A tryptophan on a beta strand offered its broad aromatic ring at this site on the CRISPR-associated endonuclease Cas2. Our binder was a helical minibinder of 74 residues. Everything said here about structures and binding comes from computational prediction, not measurement.

Here is the target: MGRRRYVVCYDIASPVRWRQVYKIMQGHGEWIQLSVFLCDLDDVERVRLQDLLDAQIHHREDSVCFADLGAVGSRGASSVEFMGRSRGMPQSGPVIF

And here is the starting binder: METRKEKIEKAFEVSKEVKKKQKENNGDYELTEEEEKIFIGAGSGRALAKVILENFPLTEEEKEFYKALYEKFQ

Backbone model:
Amino acid sequence: MGRRRYVVCYDIASPVRWRQVYKIMQGHGEWIQLSVFLCDLDDVERVRLQDLLDAQIHHREDSVCFADLGAVGSRGASSVEFMGRSRGMPQSGPVIF
Amino acid sequence: METRKEKIEKAFEVSKEVKKKQKENNGDYELTEEEEKIFIGAGSGRALAKVILENFPLTEEEKEFYKALYEKFQ
């Protein structure tokens, strides 16, 4: 089971929860900018990260967005997923115009 | 009054400064409380799309996807 590349962006309303999420993310990926991390994760690691974030965030106030950039070393389809407060989900994969 | 877009743009500028500090400290830099406060308001699908567009080599199809994502989120 190979690794997939995720860019993870979080919007956490509480400074205390924000710092806790930041520490979780430091254990799973590399900080890029703002509240955004690059995480190369296999399926087990992805589920574990989601479990940790699910336990930490406030589901009515916070949101976490996973942009799946495809398998590491591939240029496949992209998708975006949210946890917590919904922000409107874009459809999976590239939009063809 | 500062818009969300302006807040996000400021957060990107502060991020550049943090990256310089990380390089100076071999990646062992911890954010200050002031830096954290700036980043606590800046998480969004718009910020995500901009980070992806600016930091990763993308196909033209991927660029169009993230440009559309950027325009769709506030």
């Amino acid at each position: 089971m190979g690794r997939r590349r995720y860019v993870v962006c979080y919007d956490i309303a509480s400074p205390v929860r924000w710092r806790q999420v930041y520490k979780i993310m430091q254990g799973h990926g590399e900080w890029i900018q703002l509240s955004v991390f690059l995480c190369d994760l296999d399926d087990v690691e992805r589920v574990r990260l989601q479990d940790l974030l699910d336990a930490q965030i406030h589901h009515r106030e916070d949101s976490v967005c996973f942009a799946d950039l495809g398998a590491v070393g591939s240029r496949g389809a992209s998708s975006v997923e949210f946890m917590g407060r919904s922000r409107g989900m874009p459809q999976s994969g590239p939009v063809i115009f | 009054m500062e818009t969300r877009k302006e807040k996000i743009e400021k957060a990107f500028e502060v991020s550049k400064e943090v990256k310089k500090k990380q390089k100076e400290n071999n990646g062992d830099y911890e954010l200050t409380e002031e830096e954290e406060k700036i980043f606590i308001g800046a998480g969004s699908g718009r910020a995500l799309a901009k980070v992806i567009l600016e930091n990763f080599p993308l196909t033209e199809e991927e660029k169009e996807f993230y440009k559309a994502l950027y325009e769709k989120f506030q």

That tryptophan was the target's Trp31, and the binder's first helix lay against it. The second helix covered the target's Trp18, the third crossed its strands around Val7 and Cys9, and the fourth reached its Val80. Each mutant was made from the working design, the best binder so far, and its changes were dropped unless I say they were kept.

When K19M and L69W were introduced, predicted binding was greatly weakened. The binder's Lys19 had rested against target Trp31 and Ile32, hydrogen bonding to the latter's backbone, while its Leu69 had no stable partner. The mutant could not be placed reliably, perhaps partly because methionine's side chain cannot donate that bond.

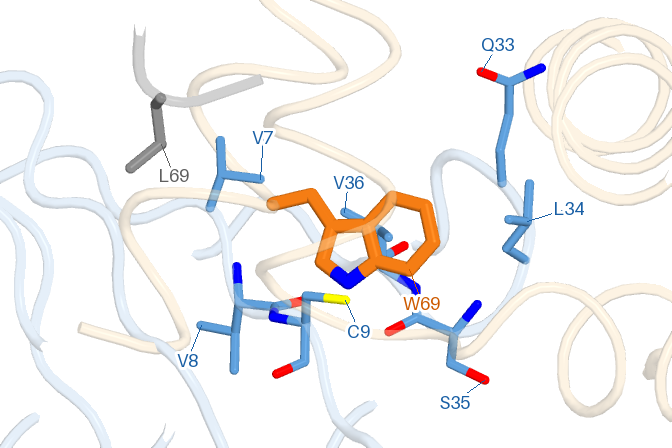
L69W overlaid on the earlier pose near target Val7, Cys9 and Leu34, with the old side chain gray, the new one orange and the target's residues blue. Each close-up shows one of several predicted models, with close polar atoms joined by dashes; the description keeps to bonds found in a majority of the models.

Next came L48I, E54D and Y66E, and the computed verdict was a severely impaired binder with no dependable placement. The binder's Leu48 had nestled among target Val7, Cys9, Cys65 and Ala67, Glu54 had grazed target Gln33, and Tyr66 had met target Ser78. Isoleucine's different branching or the lost aromatic ring may have spoiled the fit.

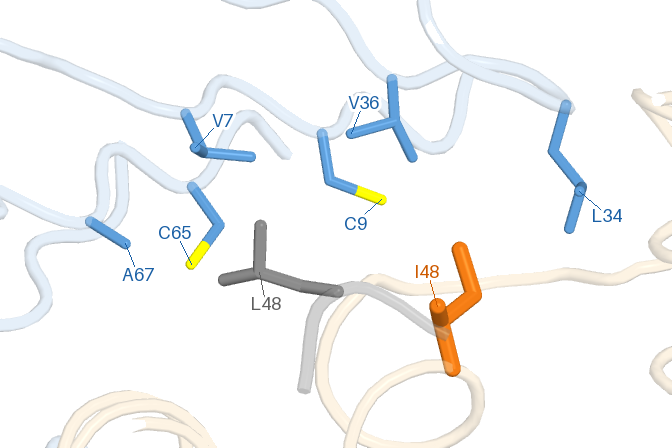
L48I overlaid on the earlier pose, with target Val7, Cys9, Cys65 and Ala67.

According to the prediction, F12L, Q22K and F39V made the binder much worse at holding the target, leaving its position uncertain. Its Phe12 had covered target Gln33 and Leu34, its Gln22 target Trp31, and its Phe39 both tryptophans and Leu34. Shrinking two aromatic side chains probably left that surface poorly covered.

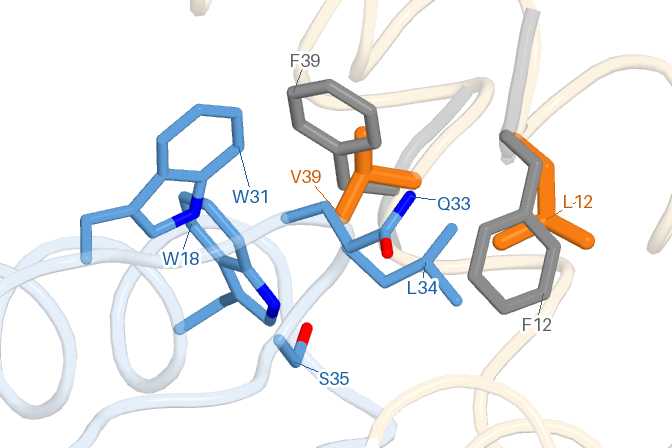
F39V and F12L with target Trp18, Trp31 and Leu34.

With E36D, F39K and E62Q, modelled affinity seemed far lower, and no clear complex emerged. The binder's Glu36 and Glu62 had formed salt bridges with target Arg19 and Arg75 respectively. Disturbing those pairs, or putting a charge in Phe39's hydrophobic seat, could have been responsible.

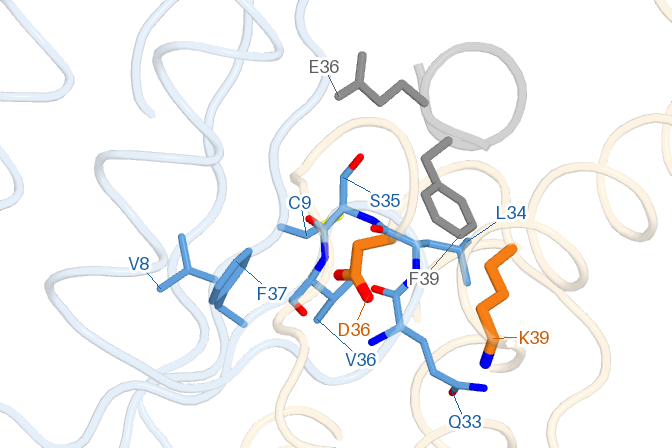
F39K and E36D overlaid on the earlier pose, with target Gln33, Leu34 and Ser35.

Then G45L and E62Q were evaluated, and the result was a tighter predicted binder, which became the working design. Binder Leu45 brushed target Cys65, where glycine had made no lasting contact. Gln62 traded the salt bridge with target Arg75 for a faint touch on target Leu69. These contacts explain little, though leucine may have steadied the helix.

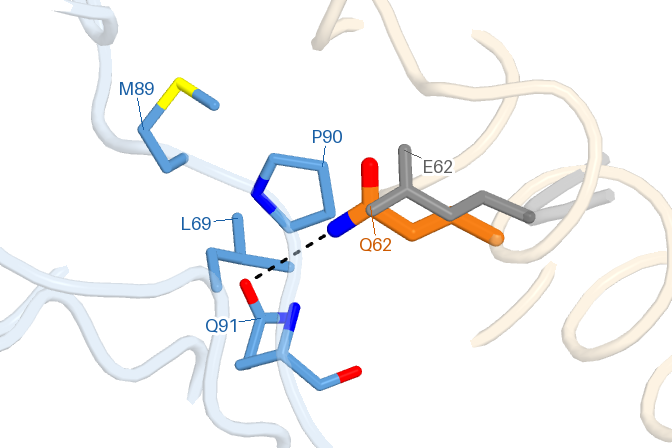
E62Q with target Leu69, Met89 and Pro90, the old binder overlaid on the new pose.

Following I40A and S44A, predicted affinity decreased sharply, and the binder lost its defined position. Its Ile40 had leaned on target Pro15 and Trp18, and its Ser44 had just reached target Cys9. The cause could have been lost bulk or an altered loop.

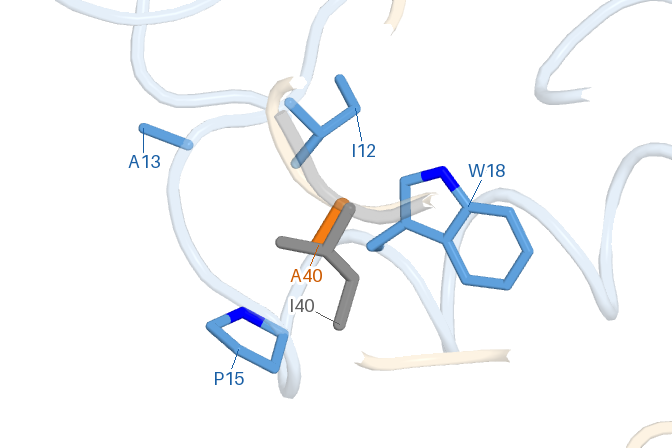
I40A with target Ile12, Pro15 and Trp18.

When F12K, I40A and E61K were introduced, predicted binding improved, and all three were kept. Binder Ala40 still met target Pro15 and Trp18, so alanine could be accommodated there. Lys12 held target Leu34 but released Gln33, and position 61 still had no steady partner. The binder's Gly41 gained a backbone hydrogen bond with target Ile12, which may have helped.

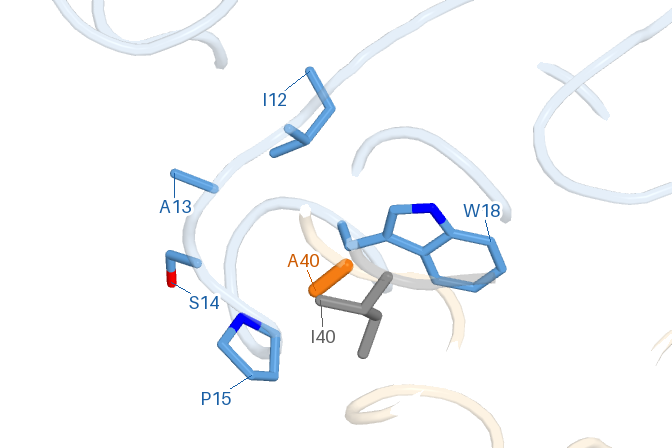
I40A with the target's stretch from Ile12 to Pro15, and its Trp18.

For R4H, K12V and L45D, the computed verdict was a badly impaired binder. Its Leu45 had by now settled among target Cys9, Cys65, Phe82 and Arg87; aspartate kept only Arg87, forming a salt bridge. His4 lost arginine's salt bridge to target Asp11, while Val12 stayed on target Leu34. A charge probably suited that largely hydrophobic patch poorly.

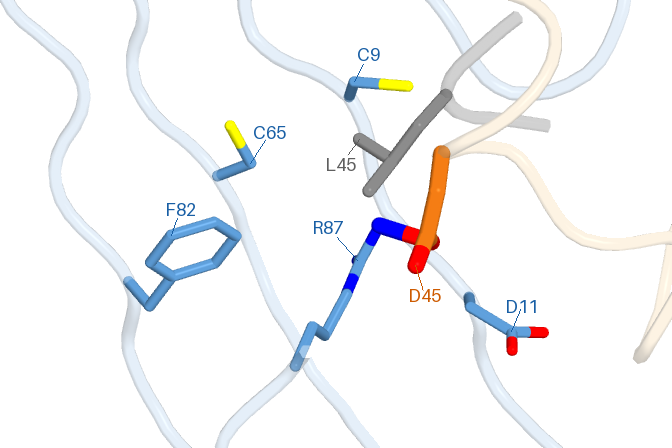
L45D with target Cys9, Cys65, Phe82 and Arg87.

According to the prediction, Q22M and G41A made the binder far worse at holding Cas2. Methionine lay on target Trp31 as glutamine had, but Ala41 lost the backbone hydrogen bond to target Ile12. Possibly that close approach left no room for a methyl group.

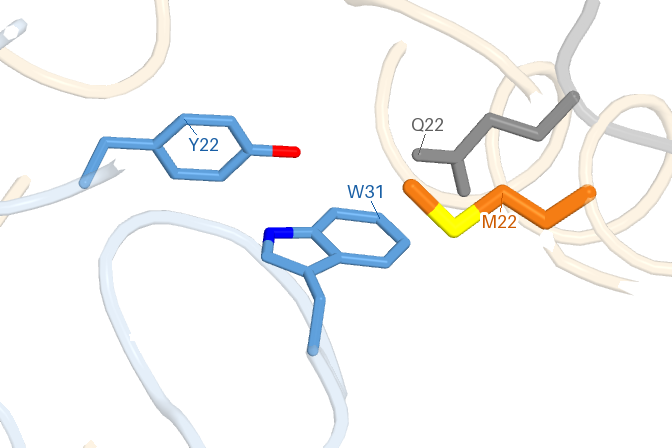
Q22M with target Tyr22 and Trp31.

The S44V and V51G mutant's expected affinity appeared much lower, with no trustworthy arrangement on the target. Binder Ser44 had skimmed target Cys9, and Val51 had pressed on target Ile32. Valine may have crowded the loop, while glycine removed a hydrophobic side chain and can loosen a helix.

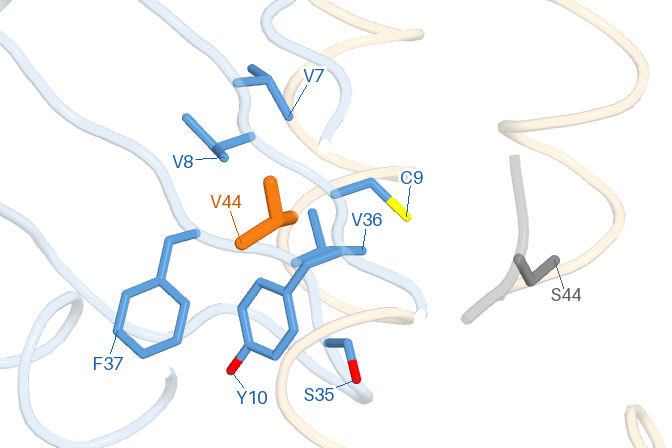
S44V overlaid on the earlier pose, with target Cys9, Ser35 and Val36.

Under evaluation next were I8V, F39I and S44A, giving a far looser predicted binder. Position 8 still grazed target Leu34, Ile39 added target Trp31 to Trp18 and Leu34, and Ala44 settled against target Cys9 and Ser35, its backbone bonding to Asp11. Those contacts do not explain the drop, although elsewhere binder Arg4 lost its salt bridge.

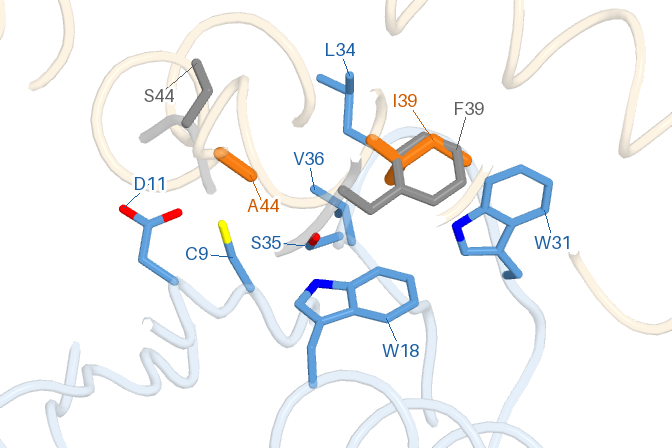
F39I and S44A with target Cys9, Asp11, Trp18 and Trp31.

Following R4E, V51I and K72Y, computed affinity fell steeply, and the docking became unreliable. Binder Arg4 had paired with target Asp11, Val51 had sat on target Ile32, and Lys72 had lightly touched the target's loop around Met89. Charge repulsion or added bulk were both plausible causes.

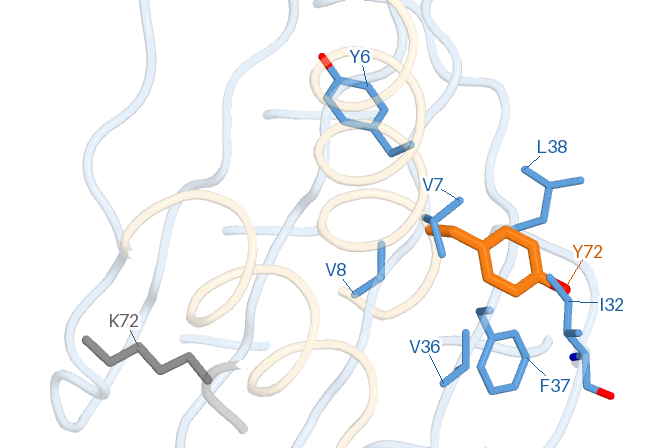
K72Y overlaid on the earlier pose, with target Val7, Ile32 and Leu38.

When K37A, R46M and K50M were introduced, modelled binding improved, giving a new working design. Ala37 gave up lysine's contact with target Pro15, position 46 remained without a partner, and Met50 newly brushed target Gln33 and Leu34. Binder Phe39 regained target Trp31, while Arg4 lost its salt bridge. Shedding three positive charges may have mattered more than the direct contacts.

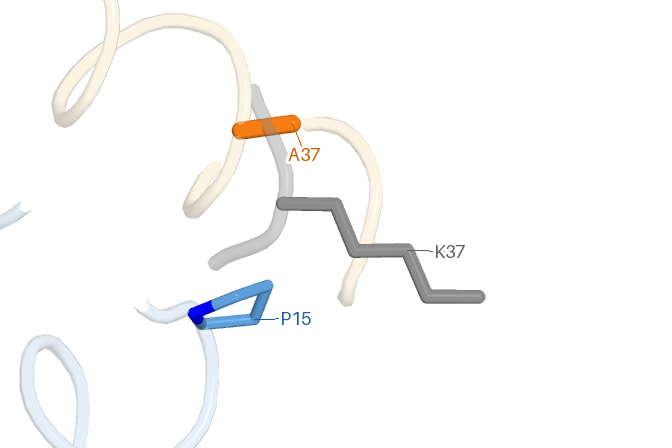
K37A with target Pro15.

For S15W and F39Q, the predicted verdict was a heavily impaired binder with no settled position. Its Ser15 had fitted against target Trp31 and Gln33 and hydrogen bonded to Leu34's backbone. Tryptophan was probably too large there, and polar glutamine probably a poor substitute for Phe39 against the target's tryptophans.

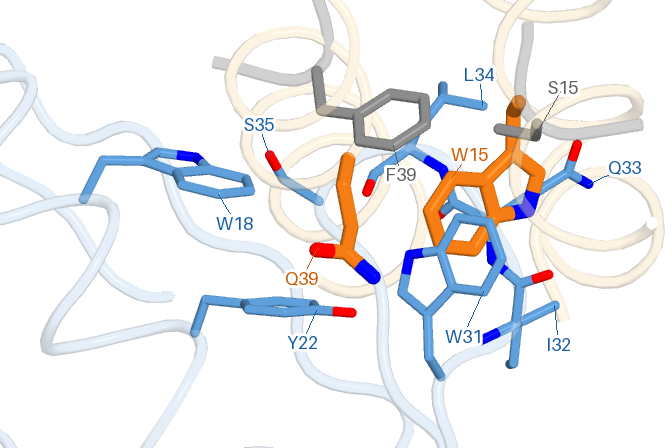
F39Q and S15W overlaid on the earlier pose, with target Trp18, Trp31 and Leu34.

According to the prediction, R4Q, K7R and E35Q made the binder better at holding the target, and they were carried forward. None of these positions made a stable target contact just before or after, so the contacts leave this gain unexplained.

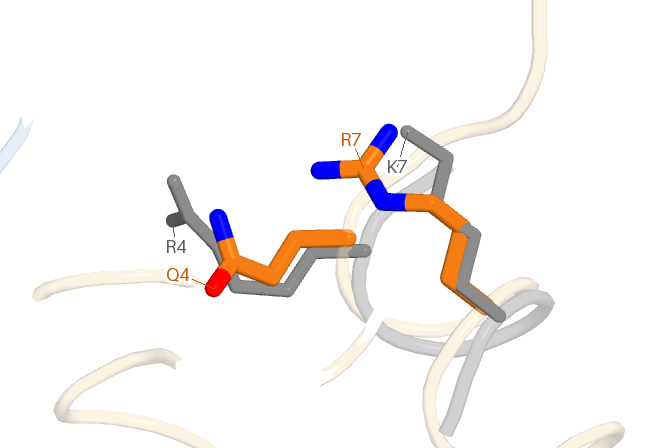
R4Q and K7R, with no target residue near enough to draw.

With K19L, Q22I and Q62R, predicted affinity seemed far lower, and no convincing complex formed. Binder Lys19 and Gln22 had both lain on target Trp31, and Gln62 had skimmed the target around Ser78. Like methionine earlier, leucine could not supply lysine's hydrogen bond to target Ile32, a possible shared cause.

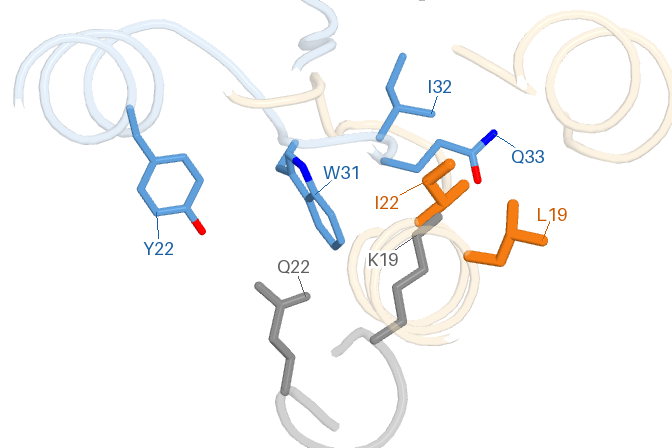
K19L and Q22I overlaid on the earlier pose, with target Trp31 and Ile32.

Then Q22L, L31F and V51G were evaluated, and the modelled binder was much looser. Its Leu22 kept target Trp31, and its Phe31 added that ring to target Trp18 and Tyr22. But where Val51 had covered target Ile32, Gln33 and Val36, glycine scarcely reached Gln33, making it the likeliest culprit.

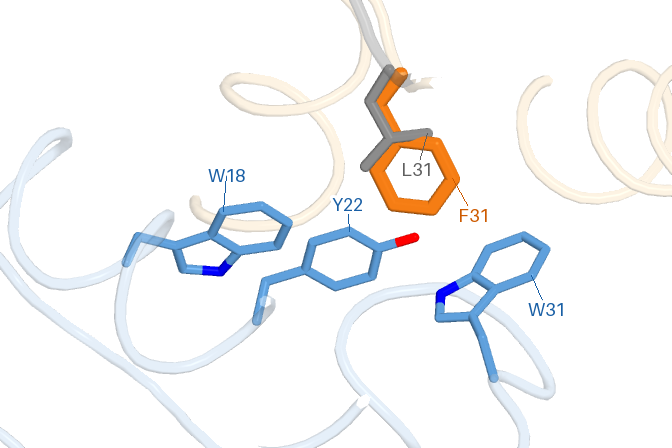
L31F with target Trp18, Tyr22 and Trp31.

Following A42V and L45F, expected affinity decreased greatly. Position 42 stayed on target Leu34, while Phe45 kept target Cys65 but lost Met89. The binder's Ile52 and Tyr66 also left target Leu69, suggesting that extra bulk had shifted the helices.

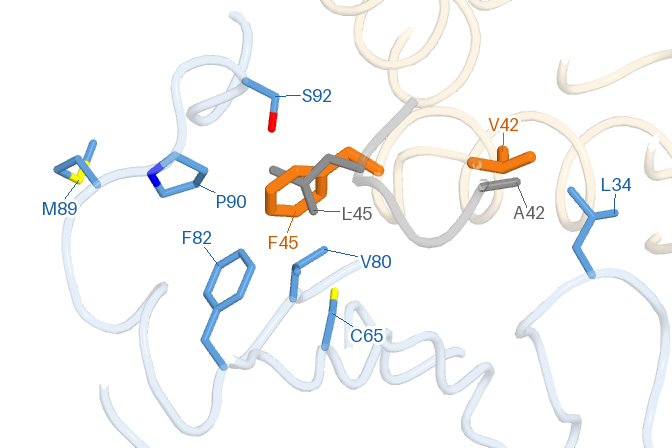
L45F and A42V with target Leu34, Cys65 and Met89.

The best design overall therefore carried R4Q, K7R, F12K, E35Q, K37A, I40A, G45L, R46M, K50M, E61K and E62Q. It was confidently placed and predicted to bind far better than the start.

Here is its sequence: METQKERIEKAKEVSKEVKKKQKENNGDYELTEEQEAIFAGAGSLMALAMVILENFPLTEKQKEFYKALYEKFQ

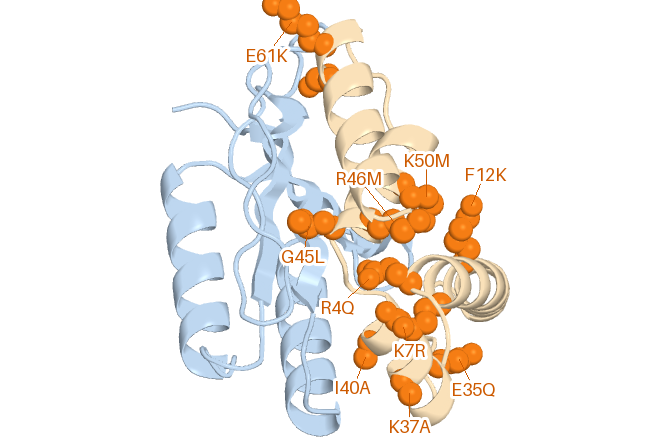
The final complex, with the target pale blue, the binder pale orange and side chains that differ from the start as orange spheres.

So what did this target want? Changes always came in groups, so lessons about single positions remain inferences. Around the target's Trp18, Trp31 and Leu34, the predictions favored a binder with aromatic Phe39, small Ser15 and long Lys19, the last two hydrogen bonding to the target's backbone. Binder Gln22 and Leu31 helped cover the rings, Glu36 paired with target Arg19, and positions 40 to 42 did well small. Over the target's strands, the predictions favored aliphatic Leu45, Leu48 and Val51, supported by Ile52 and Phe56, which were never varied.

They disfavored every mutant that replaced binder Phe39, Lys19, Gln22 or Ser44, put glycine at 51, or put aspartate or phenylalanine at 45. The salt bridges to target Asp11 and Arg75 appeared dispensable. Above all, the predictions favored a closely fitted hydrophobic face that kept its hydrogen bonds to the target's backbone, with no added charge or excess bulk at its centre.